# Mutating a minibinder against an IrrE N-terminal-like domain protein

The target was the IrrE N-terminal-like domain-containing protein from Polaromonas naphthalenivorans.

Target sequence: MPLTRRQPGSGPELSRRIAMSTQQVFNFLALAGLPVCWVDGASGFVPGVRILNGVLAIDPRKALASDVLHEAGHLCVVPGRFRHLMGEDVDAGVQAMLAQCRHLDPDDPLMVQVMQSGECEATAWSWAAGMHLGLDPQIIIENASFEGTGAQLRLALKMGHHFGVHGPTSGPVFPHLRRWLQTH

Starting binder: MNELIRHMIRKLRQLARESDDPEDARAGREVADAIEDHDGDPDAIEEFIERKGYSPKVLAAKVAALQ

Every structure and binding verdict here came from computation rather than experiment.

## Isoleucine 5 to methionine

Against the target, the Met5 form was predicted to outperform the starting binder, and it became the current lead. In the binder's first helix, Ile5 had only grazed target Gln152 and Ala156. Methionine settled against Gln152 and Leu155, perhaps because its unbranched chain reached farther.

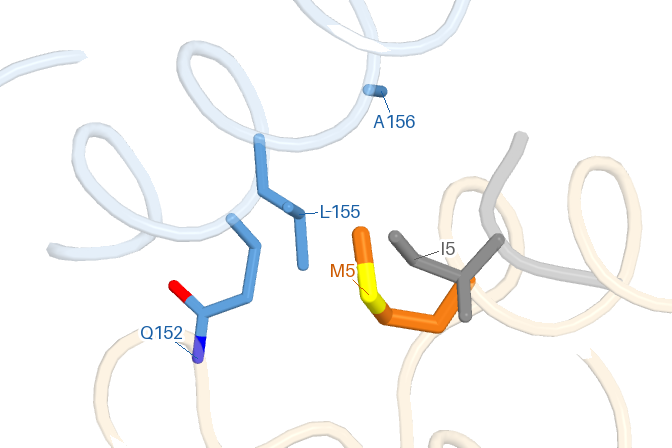
Isoleucine 5 to methionine, with the old side chain gray, the new one orange, and target Gln152, Leu155 and Ala156 blue. The close-ups each come from a single predicted structure, whose polar contacts are dashed; the discussion ignores those that don't recur across predictions.

## Leucine 4 to arginine, glutamate 46 to alanine

For the Arg4/Ala46 variant, predicted binding was far worse, with no reliable placement on the target. Binder Leu4 had rested against target Leu153, Ala156 and His161, while Glu46, in helix 3, formed a salt bridge with target Lys158. Either charging a hydrophobic contact or removing the bridge could have been responsible.

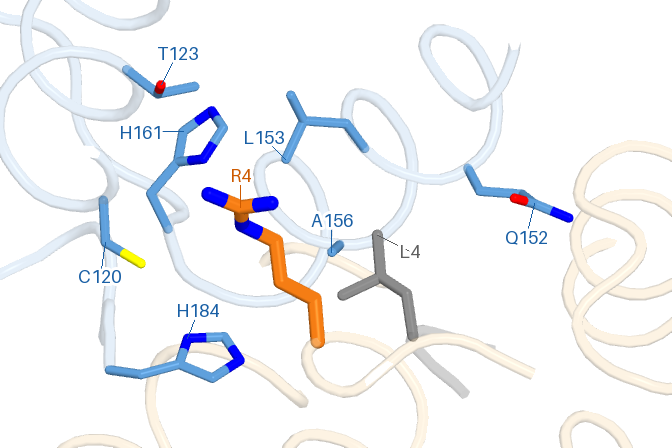
Leucine 4 to arginine, with target Leu153, Ala156 and His161.

## Methionine 8 to arginine

Once Arg8 was introduced, the design became a far weaker binder in the prediction, its position uncertain. Met8, in helix 1, had covered target Ala156 and Met159, a nonpolar patch that probably could not compensate for burying a charge.

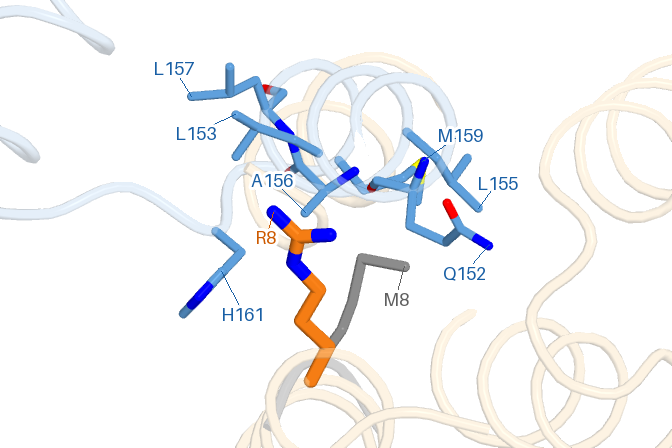
Methionine 8 to arginine, overlaid on the earlier pose beside target Ala156 and Met159.

## Histidine 7 to arginine, alanine 64 to serine

The Arg7/Ser64 form performed worse than the current lead in the calculation. Arginine kept histidine's contact with target His161 and added Phe163, but binder Leu4 lost its own contact with His161, possibly a poor trade. Position 64, in helix 4, made no consistent contact either way.

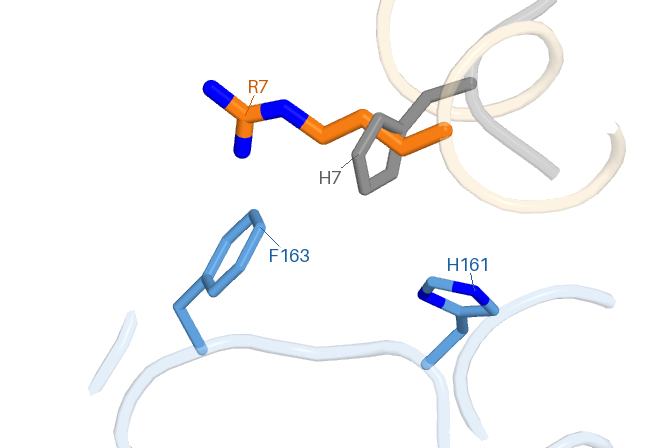
Histidine 7 to arginine, with target His161 and Phe163.

## Isoleucine 45 to valine, alanine 64 to glutamate

For the Val45/Glu64 candidate, the modelled interface bound worse. Position 45, in helix 3, still met target Leu155, and position 64 still lacked a steady partner, so the contacts did not explain the decline.

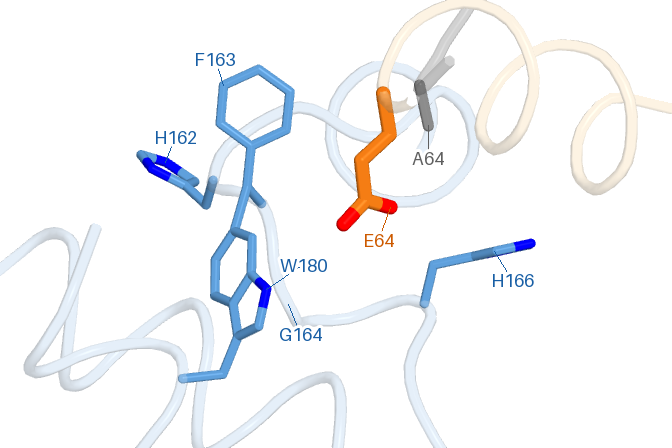
Alanine 64 to glutamate, with target His162, Phe163 and Trp180.

## Glycine 40 to leucine, proline 56 to glycine

With Leu40 and Gly56 in place, expected binding became far weaker, and no dependable pose emerged. The binder's loop residue Gly40 had brushed target Gln152, and Pro56, in helix 4, had leaned on target Met159. Both mutations changed backbone flexibility as well as size, and either might have unsettled the fit.

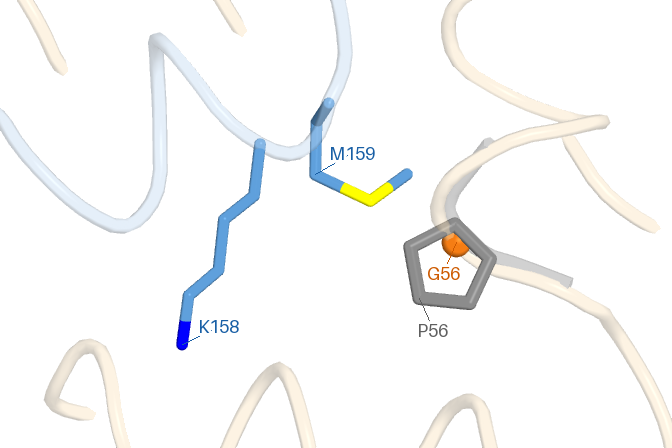
Proline 56 to glycine, overlaid on the earlier pose beside target Lys158 and Met159.

## Leucine 4 to methionine

Against the target, the Met4 form was predicted to do worse than the current lead and could not be placed with confidence. Methionine is also hydrophobic, which suggested that leucine's branched shape mattered against target Leu153, Ala156 and His161.

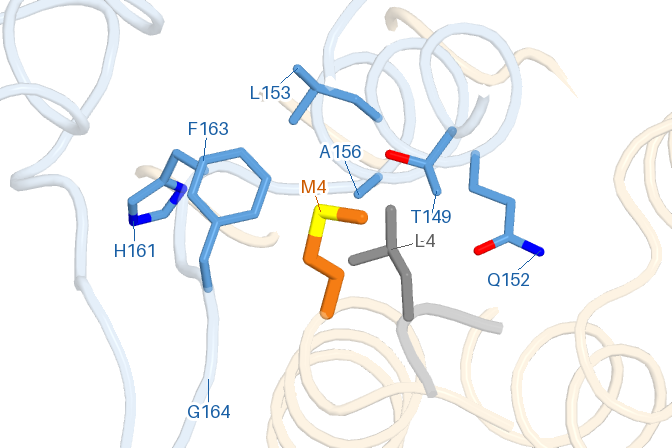
Leucine 4 to methionine, with target Leu153, Ala156 and His161.

## Leucine 4 to tyrosine, alanine 60 to asparagine

For the Tyr4/Asn60 variant, computed binding was far worse, and the arrangement was unresolved. Tyrosine may have been too bulky for leucine's place by target Ala156. In helix 4, asparagine put a polar amide where Ala60 had touched target Met159, another plausible cost.

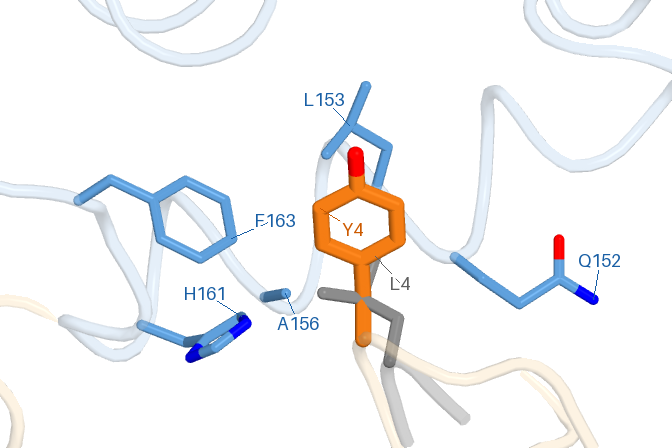
Leucine 4 to tyrosine, overlaid on the earlier pose beside target Leu153, Ala156 and His161.

## Leucine 4 to glutamate, methionine 5 to isoleucine

Once Glu4 and Ile5 were introduced, the candidate became a far weaker predicted binder with no trustworthy pose. Restoring isoleucine gave up the methionine that had met target Gln152 and Leu155. The starting binder had formed an interface with Ile5, however, so the charge at Leu4's hydrophobic contact was the likelier problem.

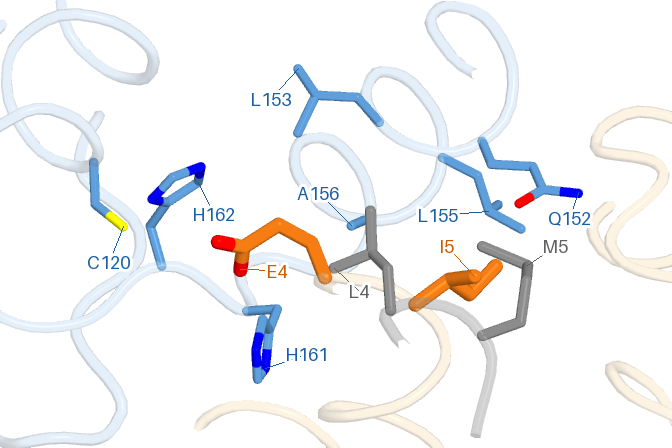
Leucine 4 to glutamate and methionine 5 to isoleucine, with target Gln152, Leu153, Leu155 and Ala156.

## Isoleucine 45 to valine

The Val45 form performed on a par with the current lead in the prediction and was not kept. Though one carbon smaller, valine still reached target Leu155. This pointed to Glu64 as the liability in the earlier pairing.

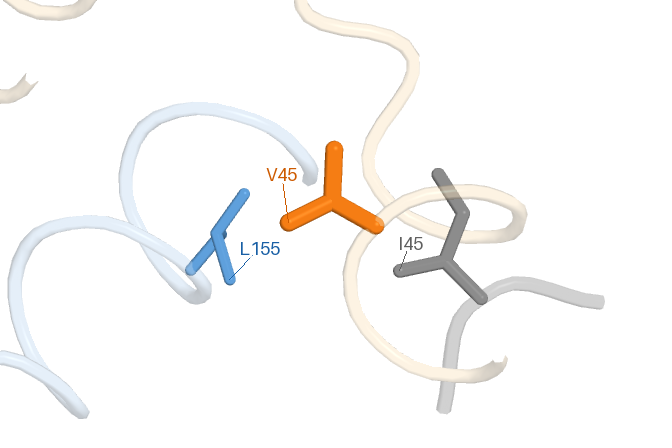
Isoleucine 45 to valine, with target Leu155.

## Alanine 60 to lysine

For the Lys60 variant, the interface was predicted to bind worse. Lysine retained target Met159 and added Gly160, while binder Glu46 picked up target Leu155. The extra contacts may not have repaid the cost of a long, charged side chain beside methionine.

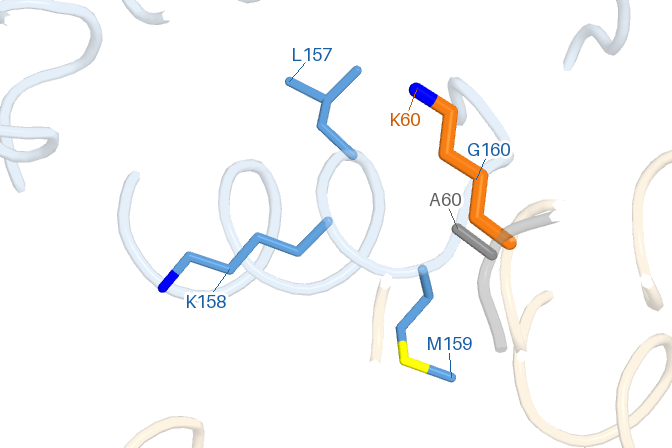
Alanine 60 to lysine, with target Met159 and Gly160.

## Leucine 12 to asparagine, leucine 59 to methionine

Once Asn12 and Met59 were introduced, the design became a tighter predicted binder, and both joined Met5 in the current lead. In helix 1, Leu12 had lacked a steady partner, whereas asparagine skimmed target His161. In helix 4, binder Met59 lay against target Met159 as leucine had. These small differences did not reveal which mutation helped.

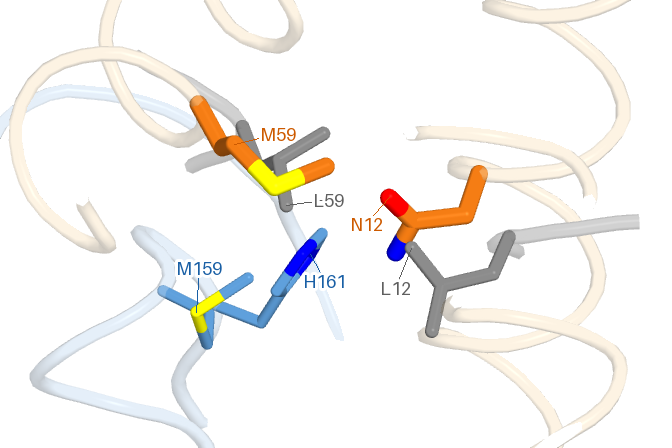
Leucine 12 to asparagine and leucine 59 to methionine, with target Met159 and His161.

## Leucine 4 to arginine, glutamate 46 to lysine

Against the target, the Arg4/Lys46 form fared far worse than the current lead in the model, finding no convincing position. Binder Leu4 had by now nestled among target Ala156, His161, His162, Phe163 and Pro168. Arginine probably disrupted that packing, while Lys46 replaced the salt bridge to target Lys158 with potential repulsion.

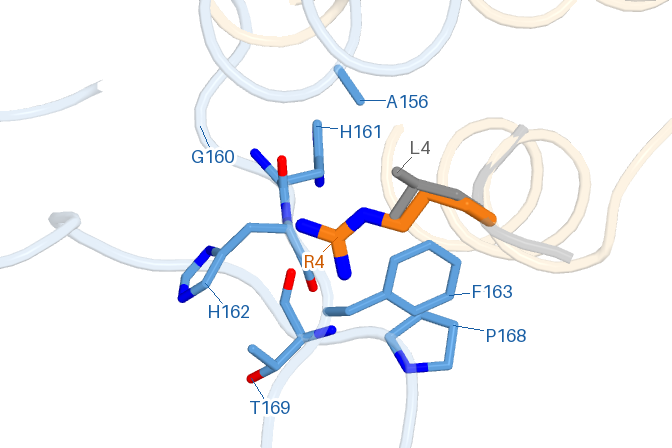
Leucine 4 to arginine, overlaid on the earlier pose beside target Ala156, His161, Phe163 and Pro168.

## Valine 31 to leucine, glycine 40 to asparagine

For the Leu31/Asn40 candidate, computed binding was worse. Position 31, in helix 2, still only grazed target Met159, as position 40 did target Gln152. Binder Met8 gained target Leu155 while binder Ile49 lost target Met159, hinting at a less favorable shift in packing.

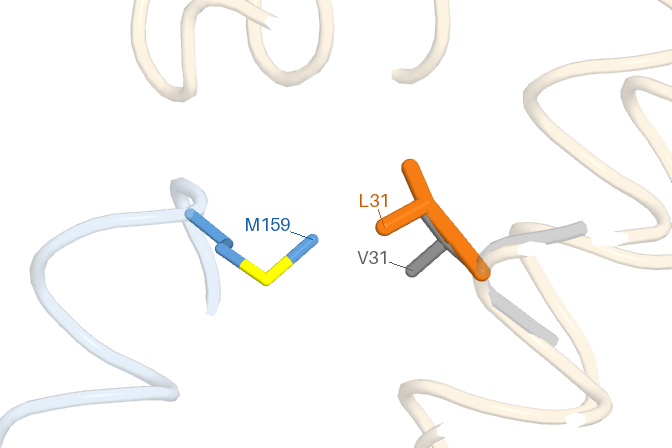
Valine 31 to leucine, with target Met159.

## Proline 56 to lysine

With Lys56 introduced, predicted binding became far weaker. Proline had rested on target Lys158 and Met159, but lysine held neither. Binder Val63 gained target Gly160, yet binder Glu3 and Leu4 lost target Pro168, and binder His7 lost target His161, suggesting that the whole binder had shifted.

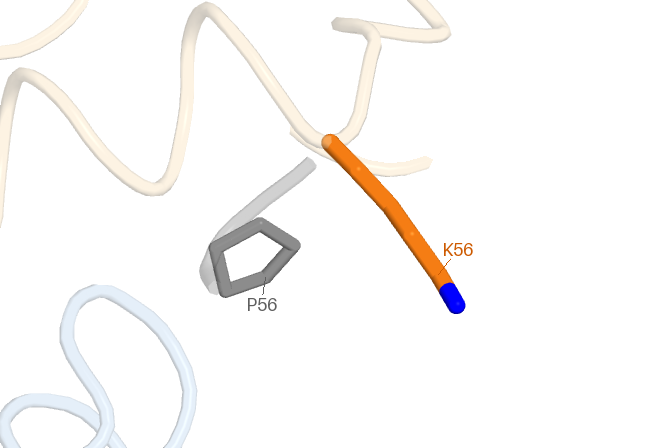
Proline 56 to lysine, with the old binder overlaid on the new pose.

## Asparagine 2 to glutamate, alanine 61 to glutamate

The Glu2/Glu61 form was predicted to outperform the current lead and replaced it. Binder Asn2 had lightly touched target Thr149 and Gln152, and neither glutamate made steady contact. The benefit may have been indirect, since binder Met1 now lay against target Thr149, Gln152 and Leu153.

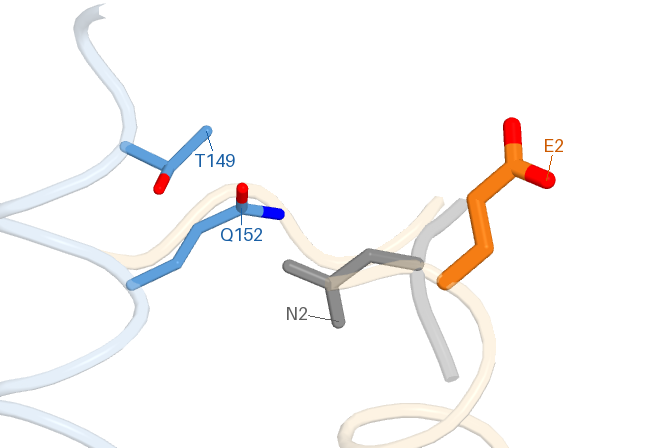
Asparagine 2 to glutamate, with target Thr149 and Gln152.

## Proline 56 to lysine, alongside Glu2 and Glu61

For this Lys56 variant, the modelled interface bound better, and the mutation entered the current lead. Lysine preserved proline's contacts with target Lys158 and Met159, plausibly through its hydrocarbon stem. Only the two glutamates distinguished this candidate from the earlier Lys56 one, so the effect apparently depended on them, though the contacts did not show how.

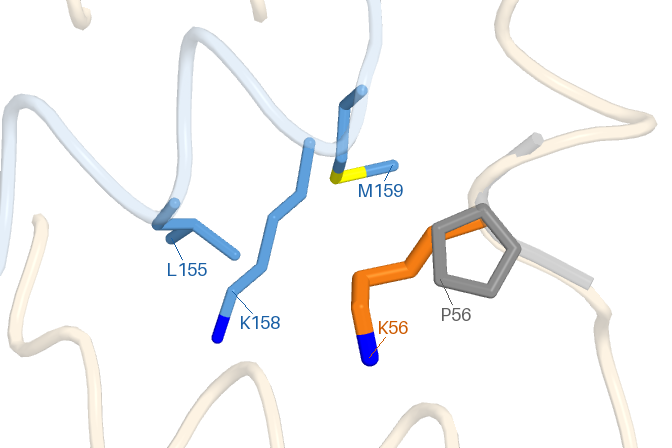
Proline 56 to lysine, with target Leu155, Lys158 and Met159.

## Methionine 1 to glutamine, lysine 57 to aspartate

Once Gln1 and Asp57 were introduced, the design was expected to bind far more weakly. At the binder's tip, glutamine kept target Thr149 and Gln152, even hydrogen bonding to the former, but lost Leu153. Binder Gly40 also lost its backbone hydrogen bond to target Gln152. Those losses may have mattered, as might the charge reversal at position 57, which remained in faint contact with target Lys158.

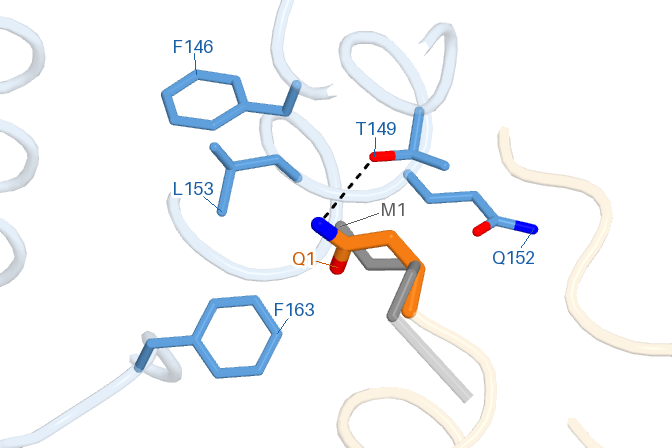
Methionine 1 to glutamine, with target Thr149, Gln152 and Leu153.

## The final design and what the predictions favored

The best design carried Glu2, Met5, Asn12, Lys56, Met59 and Glu61. It was predicted to bind far better than the start, with a confidently modelled interface.

Final sequence: MEELMRHMIRKNRQLARESDDPEDARAGREVADAIEDHDGDPDAIEEFIERKGYSKKVMAEKVAALQ

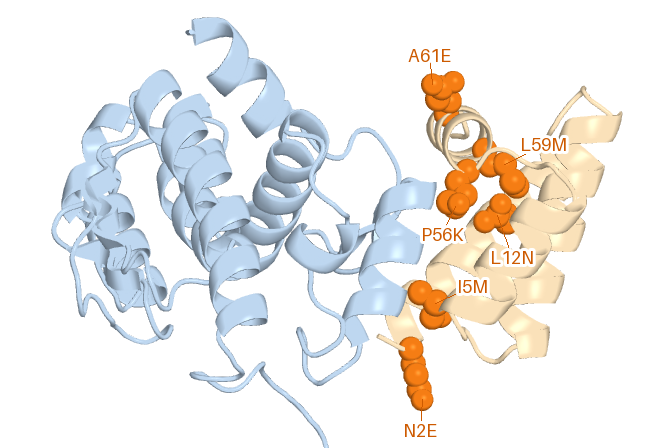
The final complex, with the target pale blue, the binder pale orange and the mutated side chains as orange spheres.

The predictions favored a hydrophobic face at the binder's N-terminal end: Met1 against target Thr149 and Leu153, Leu4 against Ala156 and His161 through Phe163, Met5 against Gln152, and Met8 against Ala156 and Met159. Beside them, binder His7 hydrogen bonded to target Ser170 and the backbone of Thr169.

Further along, binder Pro42 and Ile45 covered target Leu155, with valine tolerated at 45, while binder Ile49, Lys56 and the small Ala60 surrounded target Met159. The favored designs also kept binder Gly40 by target Gln152 and an acidic Glu46 opposite target Lys158.

The predictions argued against replacing binder Leu4, even with methionine, and against arginine at 8, lysine at 60 and probably glutamate at 64. Lysine at 56 was favored only with Glu2 and Glu61 already present.